# A minibinder against molybdopterin adenylyltransferase

The target is molybdopterin adenylyltransferase from Desulfovibrionaceae.

Target sequence: MTSEGYALAWVTLSDKGAQGQREDASGPCIAAMVRESMPLRYEQGFMLPDDGAQLRALLTELALVQRYDIIITTGGTGLGPRDVTPEATSAVIEKRLQGFEQAMLAASLAKTPHAVISRALAGTLGGAIIINLPGSRKAVAENLEAVLPALPHALAKLQGDPSDCAQA

Starting binder: ERIRVFVYYRNPEKGKNDVKFKISEDIEKLLEFLKEVEGLPDPEVVIMEGGETKALDLEEAKELLEELARERRR

All structures here are models, and all effects on binding are predicted from them rather than measured.

## The first strand

Following p.Arg4Tyr and p.Phe6Asn, the target is predicted to be bound far worse than by the starting binder, which serves as the reference. There, binder Arg4 forms a salt bridge with target Glu61, and binder Phe6 rests on target Ala57, Thr60 and Glu61. The candidate gives up both a positive charge and a nonpolar ring, and it has no reliable pose. Either loss could be responsible.

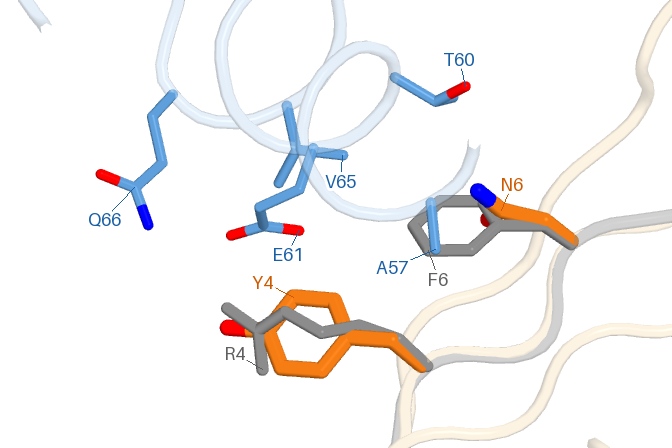
p.Phe6Asn and p.Arg4Tyr on the reference pose near target Ala57, Thr60 and Glu61, with old side chains gray, new ones orange and target residues blue. Each close-up shows one of several predicted models, with close polar atoms joined by dashes; some don't hold up in repeat predictions, and the text doesn't count them.

For p.Arg4Pro with p.Tyr8Asp, the prediction is much poorer binding. Binder Tyr8 lies against target Arg56 and hydrogen-bonds to Thr60 and the backbone of Arg56 and Ala57. Aspartate is probably too short to do likewise, while proline removes the charge at position 4 and suits strands poorly. No dependable pose emerges.

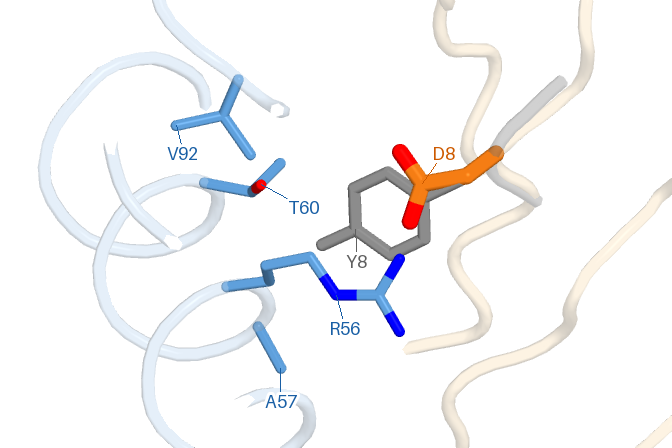
p.Tyr8Asp on the reference pose, near target Arg56, Ala57 and Thr60.

With p.Tyr8Phe in place, computed binding is far weaker than for the reference. The ring stays and only the hydroxyl goes, yet the complex becomes uncertain. This suggests that the tyrosine's hydrogen bonds help anchor the binder.

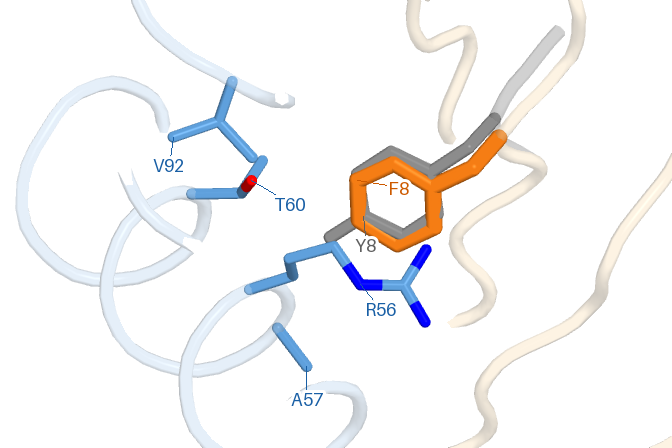
p.Tyr8Phe beside target Arg56, Ala57 and Thr60.

## The second helix and the third strand

The p.Leu68Val form of the binder is predicted to grip the target about as tightly as the reference. Neither side chain, on the binder's second helix, makes lasting contact with the target, which probably explains the indifference. The replacement is not kept.

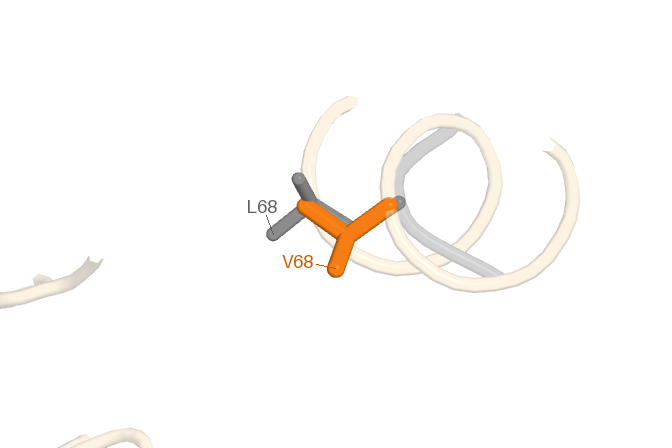
p.Leu68Val, with no target residue close enough to draw.

Consider p.Glu44Val: it greatly hurts predicted binding. Binder Glu44, on the third strand, pairs with the positive charge of target Arg56. Valine cannot form that salt bridge, a likely reason why the candidate finds no convincing pose.

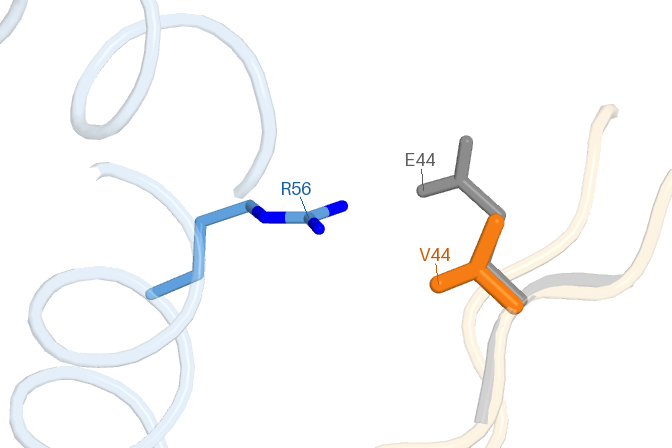
p.Glu44Val on the reference pose, near target Arg56.

Following p.Val46Ile, the target is expected to be bound better than by the reference. On the same strand, binder Val46 packs against target Ala57, whereas isoleucine reaches Ala53. Alanines leave room on a helix surface, and the extra carbon may fill it while preserving the branched shape that strands favor. This candidate becomes the reference.

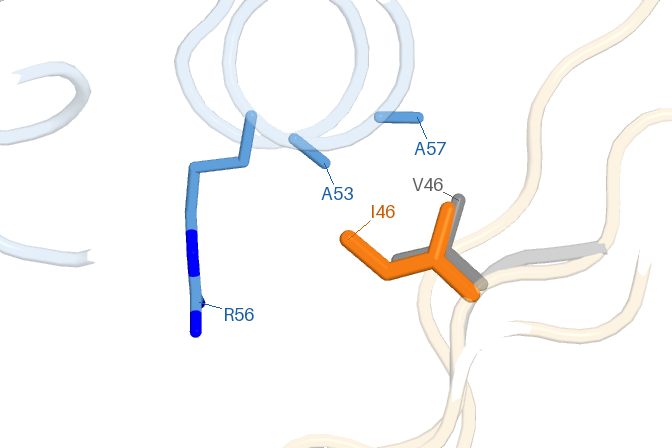
p.Val46Ile beside target Ala53, Arg56 and Ala57.

## Across the face of the sheet

For p.Phe6Asn with p.Thr53Met, the forecast is much worse binding. The Phe6 ring is lost again, and binder Thr53, which leans on target Gln54 from the fourth strand, becomes longer and nonpolar. The pose is unreliable, and the two effects cannot be separated.

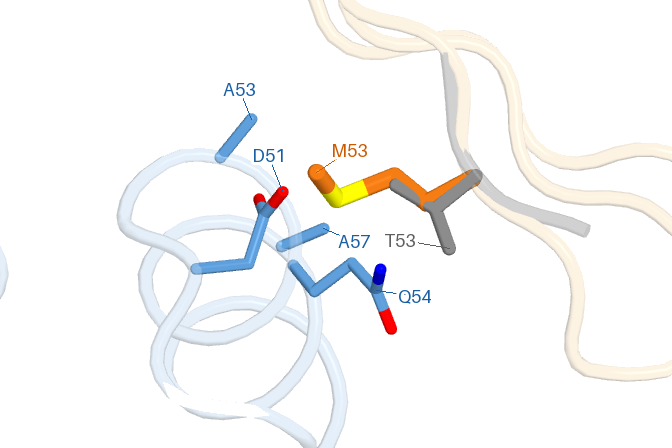
p.Thr53Met on the reference pose, near target Ala53, Gln54 and Ala57.

With p.Arg4Lys in place, modelled binding is far weaker than for the reference. Lysine retains both the packing and the salt bridge with target Glu61, so the contacts do not explain the drop. Arginine's broad, flat guanidinium group may engage the carboxylate better, but that is conjecture.

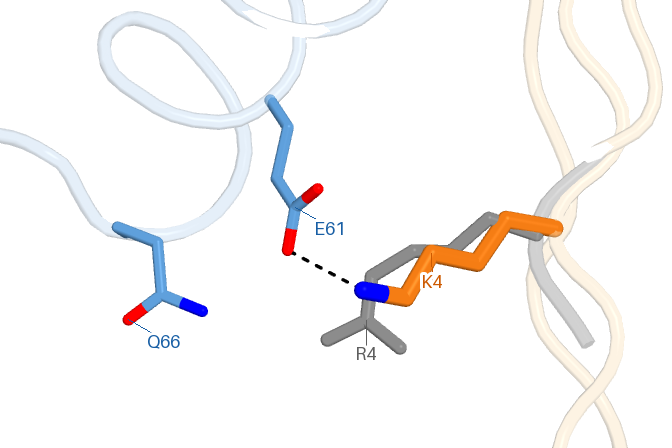
p.Arg4Lys beside target Glu61 and Gln66.

The p.Ile46Met form is predicted to hold the target less tightly, so Ile46 stays. Methionine touches target Ala57 as well as Ala53, and binder Met48 gains contact with target Glu61. Wider contact need not mean a better fit: the flexible, unbranched chain may be harder to fix in place than isoleucine.

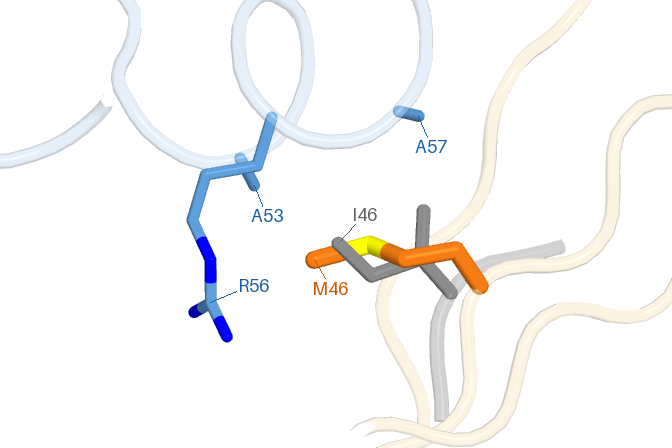
p.Ile46Met beside target Ala53, Arg56 and Ala57.

Take p.Arg4Ala together with p.Ala55Glu: the pair sharply reduces computed binding. Alanine at position 4 cannot pair with target Glu61, and glutamate brings bulk and charge to a fourth-strand site that only grazes target Ala53. Either could account for the lack of a credible pose.

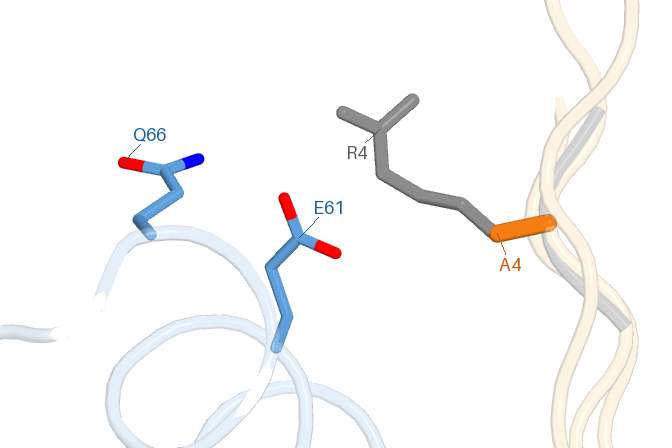
p.Arg4Ala on the reference pose, near target Glu61 and Gln66.

## The second strand and its neighbors

Following p.Lys16Leu and p.Ala55Asp, the target is predicted to be bound far worse than by the reference. Binder position 16 only brushes target Glu94, before and after, while Asp55 now packs against target Ala53. These contacts offer no clear explanation, though losing a positive charge near a glutamate, or pressing a carboxylate against a nonpolar residue, could be costly.

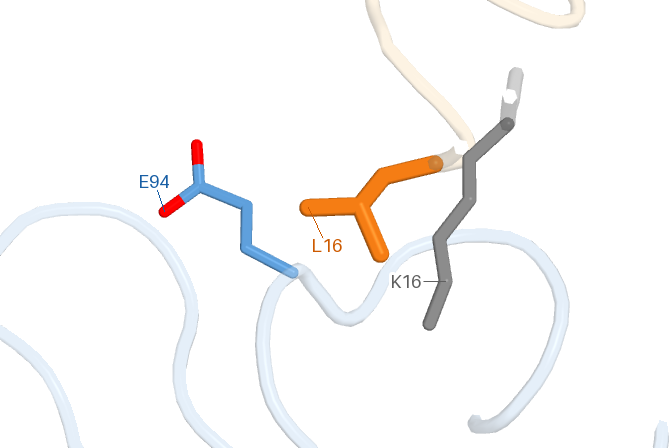
p.Lys16Leu near target Glu94.

For p.Phe6His with p.Asn17Asp, the expectation is much poorer binding. Histidine offers a smaller, more polar ring to the patch around target Ala57, and aspartate adds charge where binder Asn17 skims target Ala91. No trustworthy pose results. Phe6 is again implicated, although it is never replaced alone.

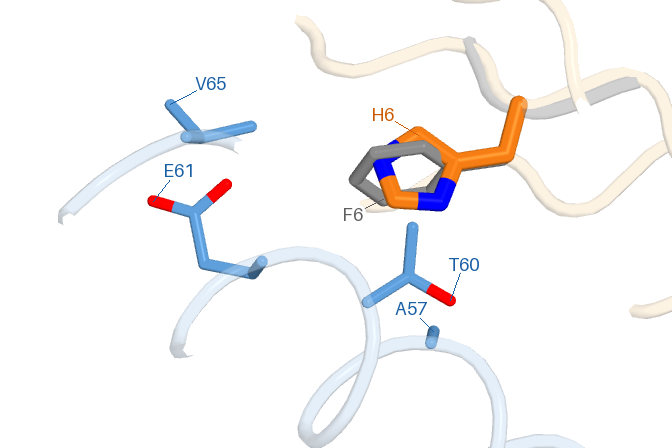
p.Phe6His on the reference pose, near target Ala57, Thr60, Glu61 and Val65.

With p.Phe21Val and p.Met48Tyr in place, predicted binding is far weaker than for the reference, and the pose is uncertain. Binder Phe21 covers hydrophobic target Leu64 and Val65, which valine may be too small to span. Tyrosine, meanwhile, may crowd the spot where binder Met48 meets target Ala57.

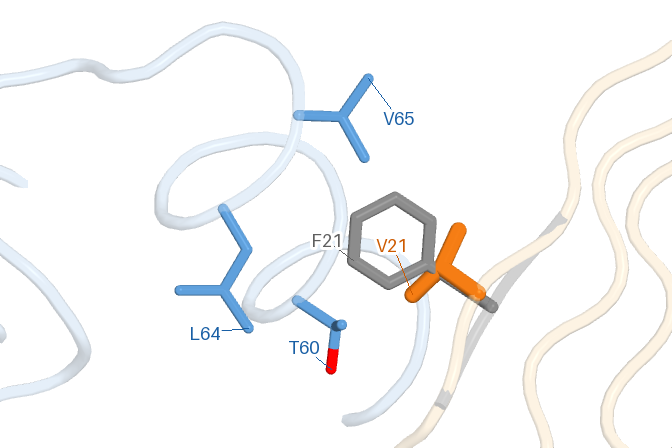
p.Phe21Val on the reference pose, near target Thr60, Leu64 and Val65.

The form carrying p.Arg4Lys and p.Met48Phe is computed to grip the target much less tightly, with no settled pose. Lysine, facing target Glu61, already carries a large predicted penalty by itself. This candidate therefore says little about a ring against target Ala57.

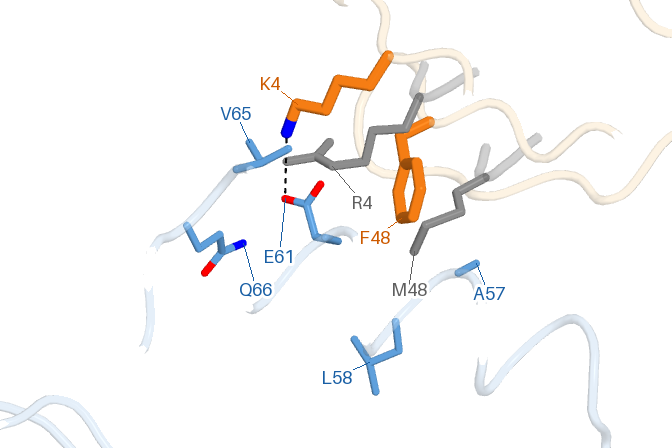
p.Arg4Lys and p.Met48Phe near target Ala57, Leu58 and Glu61.

## The rim and the outlying helices

Consider p.Arg2Gly with p.Ile23Val: together they help predicted binding, and the candidate becomes the reference. Binder position 2, in a loop, has no persistent target contact either way, and Val23 rests on target Val65 just as isoleucine does. The contacts do not reveal the source of the gain, so neither replacement can claim it alone.

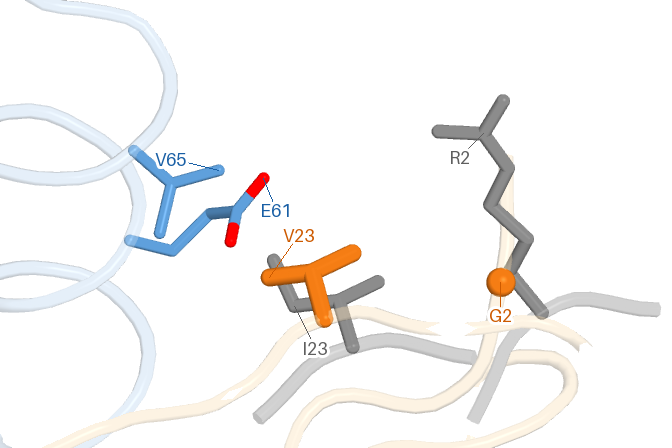
p.Ile23Val and p.Arg2Gly, with target Glu61 and Val65.

Following p.Val23Met and p.Thr53Ile, the target is expected to be bound far worse than by the reference, and no firm pose is found. Methionine may be too long for the contact with target Val65, while isoleucine removes a hydroxyl beside polar target Gln54. Their separate effects are unknown.

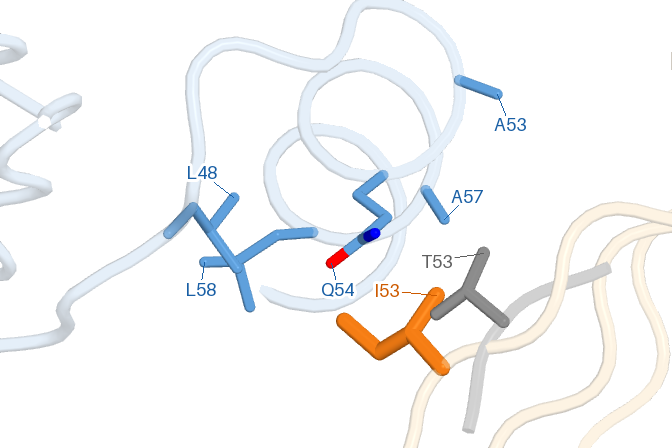
p.Thr53Ile near target Ala53, Gln54 and Ala57.

For p.Glu28Asp with p.Lys62Arg, the prediction is about the same binding, and the reference stands. Both replacements conserve charge on the binder's helices, and neither position engages the target steadily before or after.

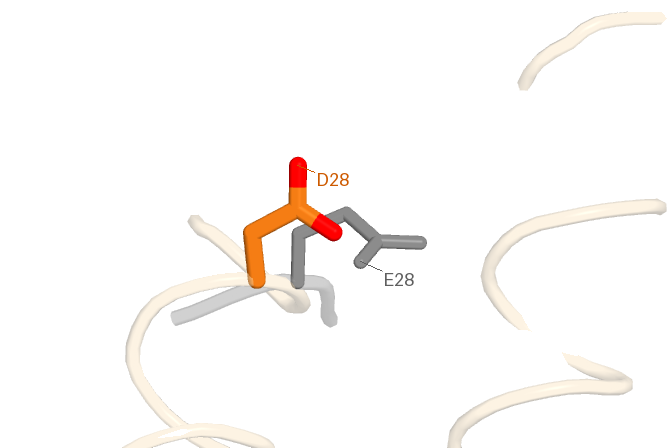
p.Glu28Asp, with no target residue close enough to draw.

## The interface as a whole

The best design carries p.Arg2Gly, p.Ile23Val and p.Val46Ile. It is predicted to bind far better than the starting binder, with a confidently modelled interface.

Final binder: EGIRVFVYYRNPEKGKNDVKFKVSEDIEKLLEFLKEVEGLPDPEVIIMEGGETKALDLEEAKELLEELARERRR

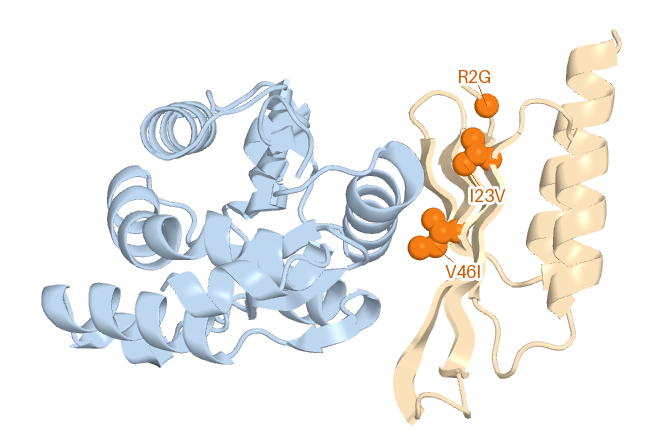
The final complex, with the target pale blue, the binder pale orange and side chains that differ from the start as orange spheres.

The predictions favor a sheet laid across the target helix that runs through Ala53 to Val65, with specific polar partners around a nonpolar center. The best-supported partners are binder Arg4 for target Glu61, Glu44 for target Arg56, and Tyr8, whose hydrogen bonds reach target Thr60 and the Arg56 backbone. Each fares much worse when replaced alone, even by lysine at position 4 or phenylalanine at position 8.

In the center, isoleucine is preferred to valine or methionine at binder position 46, and in the final model it covers both target Ala53 and Ala57. Binder Phe6, Val19, Phe21, Val23 and Met48 supply further packing from target Ala57 to Val65, and binder Thr53 meets target Gln54. The case for keeping these is less direct, since they are replaced only in pairs or, for Val19, not at all. At the edge, binder Lys16 hydrogen-bonds to the backbone of target Glu94, while binder Asp18 sits near that residue's like charge, an untested possible liability.

The predictions chiefly discourage disturbing the salt bridges or the tyrosine hydroxyl. More tentatively, they disfavor smaller or polar substitutes for the phenylalanines, larger nonpolar residues at binder position 53 and acidic ones at 55. Conservative replacements on the binder's helices make little computed difference.